Designing an antibody Fv against a Nocardia alpha/beta hydrolase

How does an antibody grip a surface made of proline-rich loops, exposed backbone and aliphatic side chains, with a histidine and an arginine among them? It has to cover the nonpolar parts without leaving buried polar groups short of partners. That is the problem posed by this site on an alpha/beta hydrolase from Nocardia.

Here is the target: MTDPATPRPHEPDLHLSIFFHGARLDFAACRTAALHFIQEWHAREHEPVTIVPGPTRGLARLPCERLYLEP

And here is the starting Fv: VH: QVQLVQSGAEVKKPGASVKVSCKAFGYTFTHHIIHWVRQAPGQGLEWVGWILPKDGETNYAQKFQGRVTMTRDTSISTAYMELSRLRSDDTAVYYCARFNNDLLGLDIWGQGTMVTVSS VL: DIQMTQSPSSVSASVGDRVTIACRASESIYNLLNWYQQRPGKAPQLLIYAASYLQSGVPSRFSGSGSGTDFTLTINSLQPEDFATYYCQQTASDPFTFGGGTKLEIK

Backbone model:
Amino acid sequence: MTDPATPRPHEPDLHLSIFFHGARLDFAACRTAALHFIQEWHAREHEPVTIVPGPTRGLARLPCERLYLEP
Amino acid sequence: QVQLVQSGAEVKKPGASVKVSCKAFGYTFTHHIIHWVRQAPGQGLEWVGWILPKDGETNYAQKFQGRVTMTRDTSISTAYMELSRLRSDDTAVYYCARFNNDLLGLDIWGQGTMVTVSS
Amino acid sequence: DIQMTQSPSSVSASVGDRVTIACRASESIYNLLNWYQQRPGKAPQLLIYAASYLQSGVPSRFSGSGSGTDFTLTINSLQPEDFATYYCQQTASDPFTFGGGTKLEIK
Repeated sequence: MTDPATPRPHEPDLHLSIFFHGARLDFAACRTAALHFIQEWHAREHEPVTIVPGPTRGLARLPCERLYLEP
Repeated sequence: QVQLVQSGAEVKKPGASVKVSCKAFGYTFTHHIIHWVRQAPGQGLEWVGWILPKDGETNYAQKFQGRVTMTRDTSISTAYMELSRLRSDDTAVYYCARFNNDLLGLDIWGQGTMVTVSS
Repeated sequence: DIQMTQSPSSVSASVGDRVTIACRASESIYNLLNWYQQRPGKAPQLLIYAASYLQSGVPSRFSGSGSGTDFTLTINSLQPEDFATYYCQQTASDPFTFGGGTKLEIK
């Protein structure tokens, strides 16, 4: 069942795990936004983002998720 | 028990169409995308496309665009794949498979439907 | 389209052997890589998902590794029931392409 807050209800949500400034941050994002975010994140030379399998219920949405839908 | 049951084998002439059915049991049909994958005799697996049963949204491999139509009837938990303008190289076993949103993989497969296209 | 290349296309091995099968993606697919086992005359079955996680009921002699573009499936202590064809599949972008398969024959 998709999160009603998703901008793309027909896409699966991915669980993104991000390590930033010594903290682990975990978000849900629709697949399109998640993959675009990972691309941009890696281009900025941050530590790699991990895609974690499993349910995404209860995770916060990726900040600015909708902006990552655009090329 | 969770399972997908497909319609029986078909023999067709070139130029005809075939419609394969895939009935879901033991889970909420509308919650999971159904993928269609085919396998020619002695060959590997080839992705055909998917359908989201909740609203009927589809996505097809470019090779099949214009010849394949995927539909569903949610009242009987059944997905369909229709392939038109059949050629001999469409001879294959056609599988439906459930996409598991938590695993991000195809965790339940139908038994396969052999479609033979011969003159 | 992301191309998935498997090697070898076939391998013969004895019971008890360790076998490694490789899968390479034409661009990064992160860890969005599945392995399927197909026994003769049967539908494929999900074996490994997210590159390295074993599906329920899969024996621990199977393992997967890799990320980005290079992935491996390893079978430790090969058993007679492992005679099958193995396929990788990426789920990073449509079309969700499969590798060409690796046929494992038991000597």

Every structure and binding effect described here is a model's prediction, not an experimental finding. HC and LC mark the antibody's heavy and light chains, and numbering runs sequentially along each chain.

At the start, HC L52, D55 and E57 surround target H10, while HC F99 and L104 meet target P12 and L14, and HC D102 lies along target G54 and P55. The LC covers target R31, L35, I38, I51 and P53. Each trial is compared with the parent sequence, meaning the best design so far.

1. HC F99→Y together with LC Y53→N/T91→I is predicted to be harmless but no better, so the parent sequence stays. In the parent, HC F99 rests on target P12, LC Y53 rests on target P53, and LC T91 grazes target R31. The variant cannot be placed reliably, and we cannot tell whether the substitutions are individually neutral or cancel out.

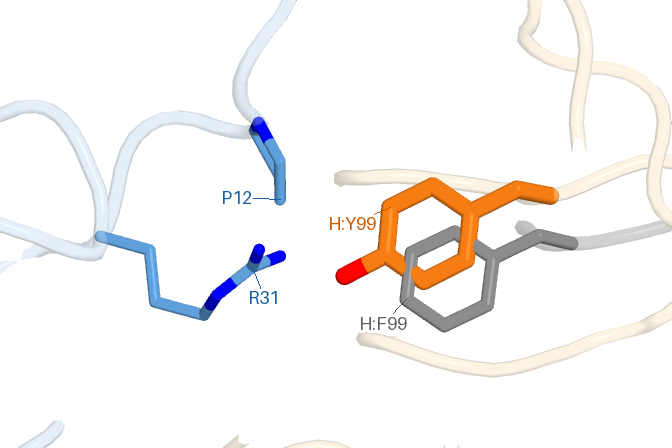
HC F99→Y near target P12 and R31, with the old side chain in gray, the new one in orange and target residues in blue. Throughout, dashed lines are the polar contacts of just the one model drawn; a bond that most other predictions lack is treated as absent in the text.

2. HC F99→L, on its own, is expected to hurt and is dropped. Leucine remains hydrophobic but lacks the flat face that phenylalanine presents to target P12. Aromatic rings pair well with proline, so losing the ring is a plausible cause, although the new contacts are uncertain.

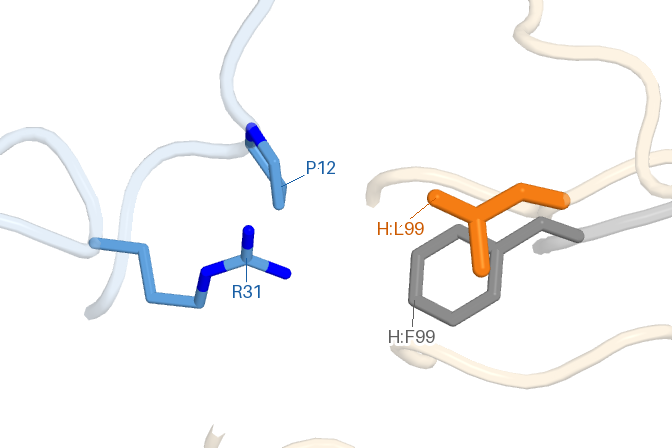
HC F99→L, shown with target P12 and R31.

3. With HC F99→D and LC Y49→I/F96→E, the Fv is less likely to bind, by the model, and we keep the parent. The original rings lie against target P12, P53 and R31, respectively. Glutamate beside arginine may sound attractive, but no dependable pose supports such a pairing. Removing so much aromatic surface probably costs packing, though no single substitution can be blamed.

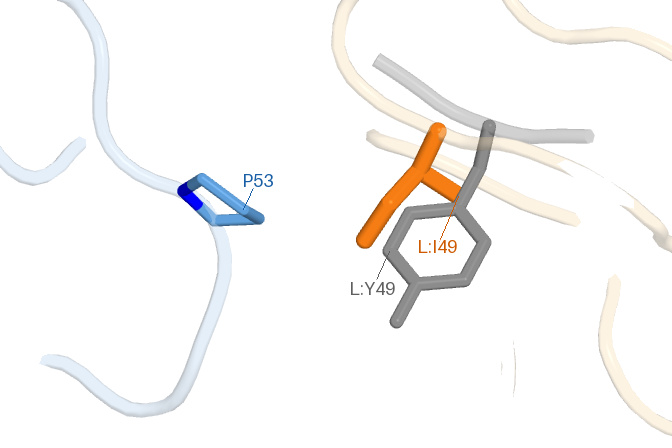
LC Y49→I beside target P53.

4. HC L52→R/D102→V with LC F96→D is predicted to impair binding and is set aside. Charges replace the nonpolar side chains touching target H10 and R31. Meanwhile, a beta-branched valine arrives where the backbone of HC D102 hydrogen-bonds to that of target G54. Any of these could disturb the fit, and the variant's geometry is too uncertain to say which.

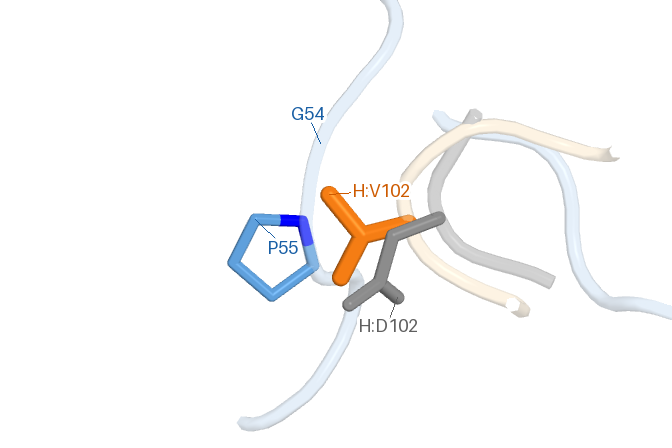
HC D102→V next to target G54 and P55.

5. Combining HC D102→W with LC N31→I/A50→Y is predicted to be harmful, so the parent stands. LC N31 hydrogen-bonds to the backbone of target I51, which an isoleucine side chain cannot do. The other substitutions add bulk beside target P53, G54 and P55. A lost bond and crowding are both reasonable guesses, without a trustworthy pose to check them.

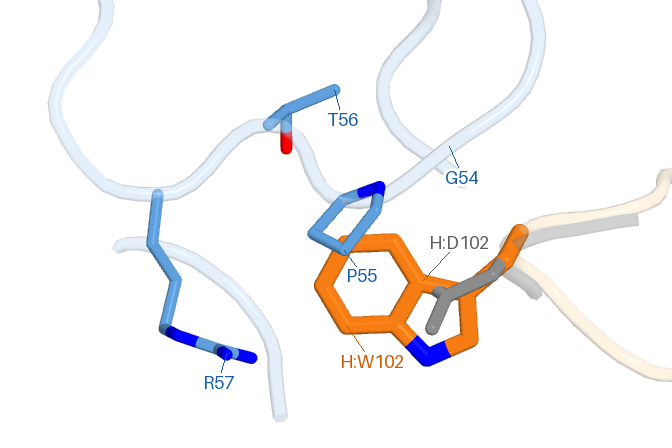
HC D102→W laid onto the earlier design's pose, with target G54, P55, T56 and R57.

6. HC I33→F is expected neither to help nor to hurt, and it is not kept. Isoleucine only brushes target H10 here. A larger ring could in principle reach further, but where it settles is unresolved.

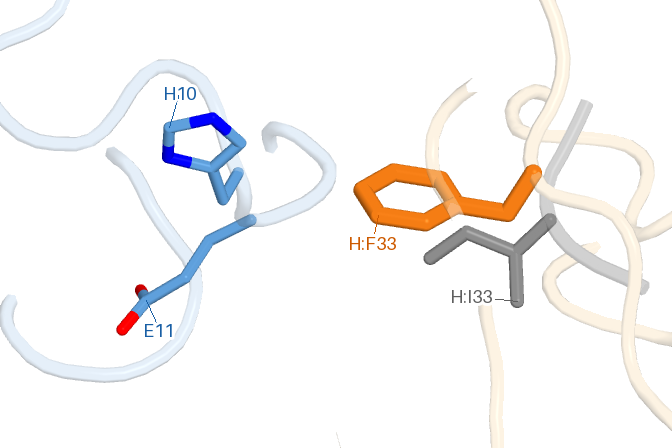
HC I33→F, with target H10 and E11.

7. HC E57→K is predicted to improve binding and enters the parent sequence. Lysine lies against target H10, just as glutamate does. Elsewhere, HC H31 now meets target M1, and LC D94 forms a salt bridge with target R31. A positive charge may better suit a target loop that also carries E11 and D13, but the local contact alone does not explain the gain.

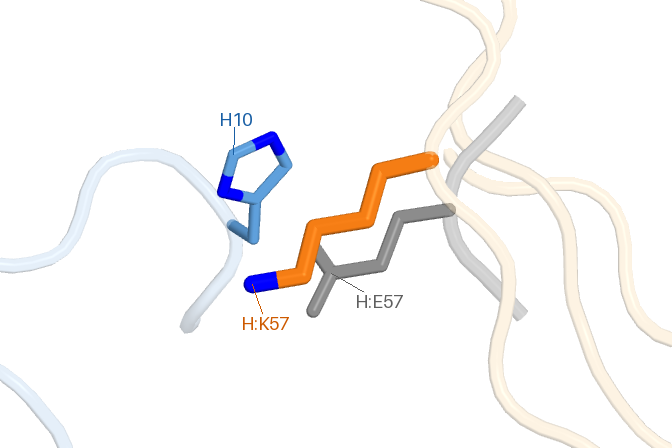
HC E57→K beside target H10.

8. HC L52→I makes binding less likely, by the model, so leucine stays. Leucine contacts target H10, and its isomer has the same size but branches closer to the backbone. This suggests that shape matters here beyond simple hydrophobicity, though the isoleucine variant has no reliable placement.

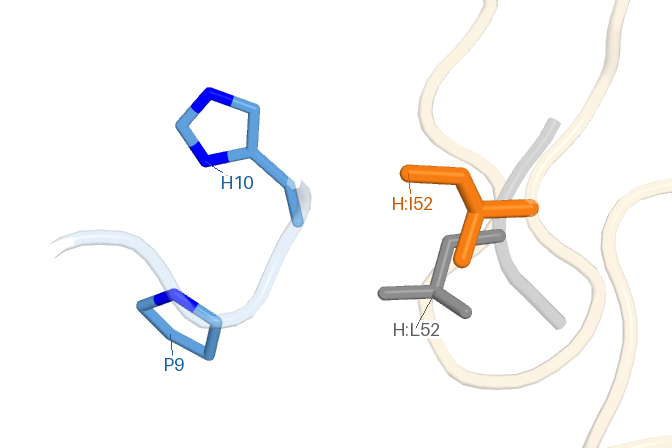
HC L52→I near target P9 and H10.

9. HC H32→N/K57→E with LC Y53→S is expected to hurt badly and is discarded. HC H32 has no consistent target contact, whereas HC K57 touches target H10 and LC Y53 covers target P53. Undoing trial 7 probably accounts for part of the loss, and removing the tyrosine ring may add to it. The new contacts are unresolved.

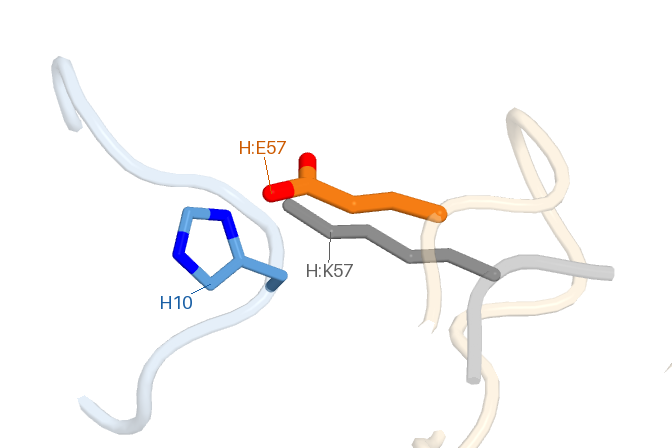
HC K57→E, shown with target H10.

10. HC L52→F/D102→Y/L104→Y is predicted to improve binding greatly, and all three substitutions are carried forward. HC F52 keeps the contact with target H10, and HC Y102 keeps the backbone bond to target G54. HC Y104 still touches target P12 and L14, as leucine does, but also reaches target R31 and hydrogen-bonds to the P12 backbone. In addition, HC N101 now meets target P12, and LC L32 meets target L14. Tyrosine's ring and hydroxyl seem well suited to this mixed surface, but this trial cannot divide the credit.

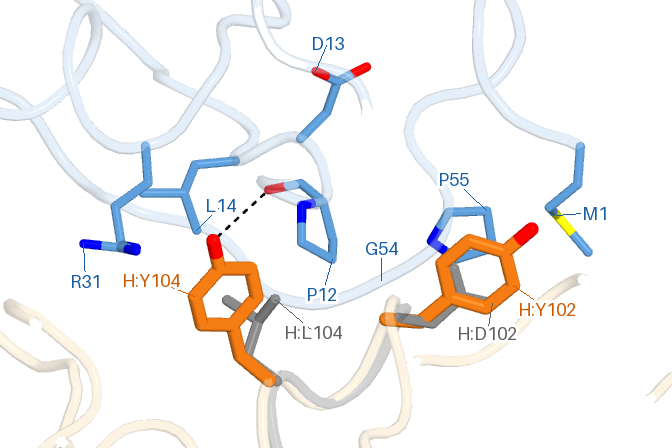
HC D102→Y/L104→Y among target M1, P12, D13, L14, R31, G54 and P55.

11. LC T91→I, on its own, is predicted to be very harmful, and threonine is retained. Either side chain only grazes target R31, although HC I33 loses its contact with target H10 in the variant. The contacts do not explain so large an effect. The same substitution is part of the neutral combination in trial 1, so its cost may depend on the surrounding sequence.

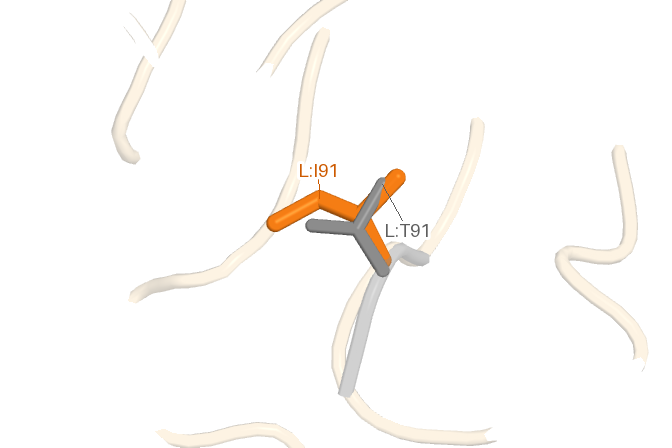
LC T91→I, with no target residue close enough to be drawn.

12. HC I33→N/Y102→D/Y104→L leaves predicted binding about the same, and the parent is unchanged. HC position 33 trades packing against target H10 and P12 for a hydrogen bond to the H10 backbone, while HC position 102 keeps its contacts. HC L104 gives up the bond to target P12 and the reach to target R31, and LC L32 loses target L14. Gains and losses may be cancelling.

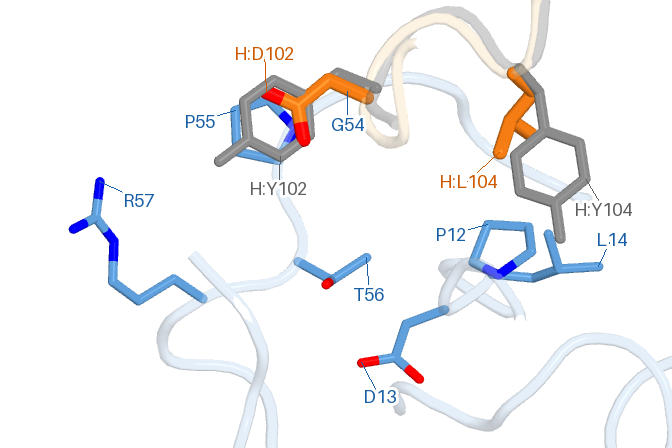
HC Y102→D/Y104→L, with target P12, D13, L14 and G54 through R57.

13. With HC Y104→F and LC L32→V/Y53→D, the Fv is far less likely to bind, by the model, and none of the three is kept. Phenylalanine lacks the hydroxyl available to bond with target P12. Valine shortens a side chain that spans target L14, L35 and I51, and aspartate replaces a ring on target P53. Each is a plausible loss, but the modelled complex is uncertain and the effects cannot be separated.

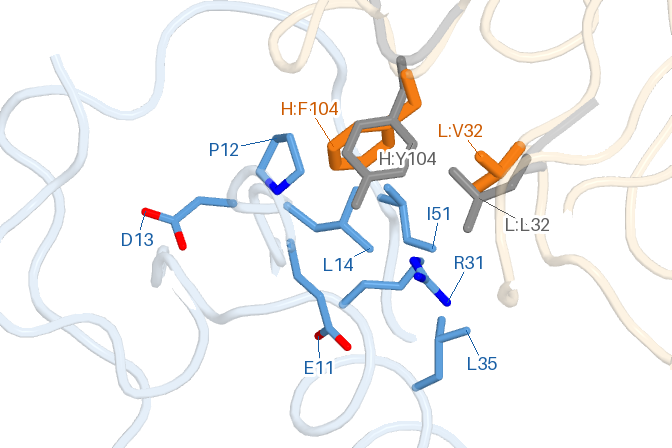
HC Y104→F and LC L32→V laid onto the earlier design's pose, with target E11 through L14, R31, L35 and I51.

14. HC Y102→D, on its own, is expected to help and joins the parent sequence. Both residues lie against target G54 and P55 and make the same backbone hydrogen bond, so the contacts leave the preference unexplained. Aspartate might benefit from nearby target R57. The result suggests that the gain in trial 10 comes from one or both of its other substitutions, and that aspartate offsets a loss in trial 12.

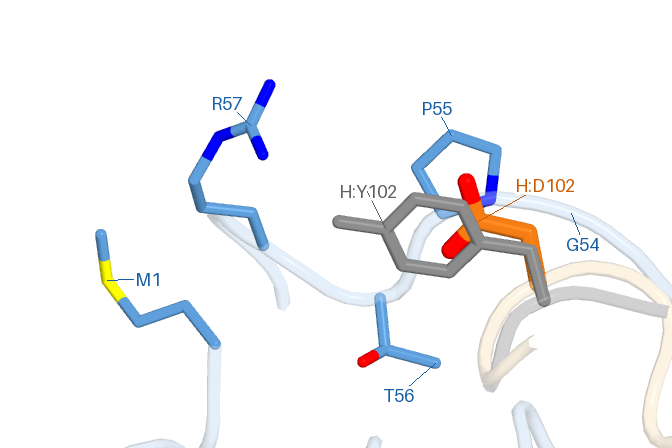
HC Y102→D near target M1, G54, P55, T56 and R57.

15. HC F52→S is predicted to impair binding, so phenylalanine stays. Its ring covers target P9 and H10, whereas serine scarcely reaches the histidine. HC Y104 gains a hydrogen bond to target R31, but that apparently does not repay the lost packing.

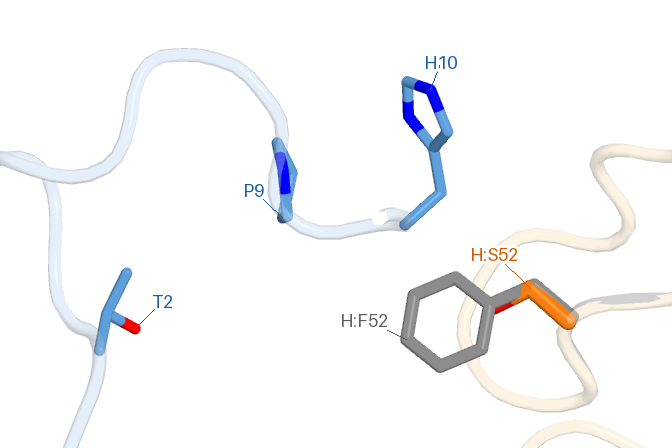
HC F52→S, with target T2, P9 and H10.

The best design overall comes from trial 14 and differs from the start by HC L52→F/E57→K/L104→Y. It is predicted to bind far better than the starting Fv, and its interface is modelled with confidence.

Here is its sequence: VH: QVQLVQSGAEVKKPGASVKVSCKAFGYTFTHHIIHWVRQAPGQGLEWVGWIFPKDGKTNYAQKFQGRVTMTRDTSISTAYMELSRLRSDDTAVYYCARFNNDLYGLDIWGQGTMVTVSS VL: DIQMTQSPSSVSASVGDRVTIACRASESIYNLLNWYQQRPGKAPQLLIYAASYLQSGVPSRFSGSGSGTDFTLTINSLQPEDFATYYCQQTASDPFTFGGGTKLEIK

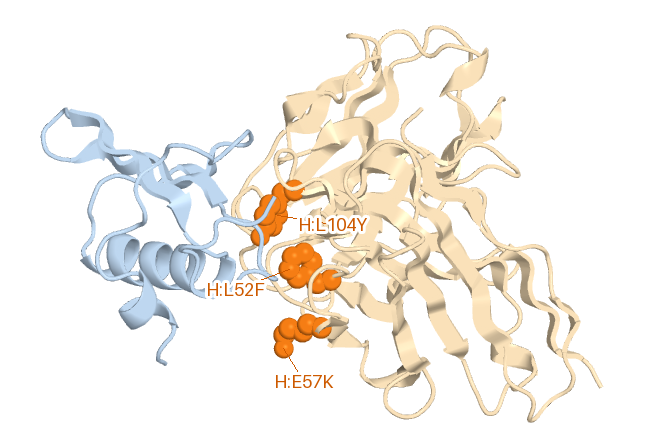
The whole final complex, with the target in pale blue, the binder in pale orange and the side chains that differ from the start as orange spheres.

So what does this target want from a binder? Along the target loop from P9 to P12, the predictions favor aromatic side chains: HC F52 against P9 and H10, and HC F99 against P12. They also prefer lysine to glutamate at HC 57. Tyrosine at HC 104 combines packing with a hydrogen bond to the target backbone, although it is never tested alone. At HC 102, the backbone supplies the bond to target G54, and aspartate is favored over tyrosine.

The favored design keeps its LC intact. LC Y30 and L32 cover the aliphatic patch around target L35 and I51, and LC N31 bonds to the I51 backbone. LC Y49, A50 and Y53 surround target P53, while LC D94 and F96 offer target R31 a charge and a ring.

The predictions argue against leucine at HC 99, isoleucine or serine at HC 52, and isoleucine at LC 91. With less certainty, because those substitutions come in groups, they also discourage stripping the LC of its aromatic and nonpolar contacts.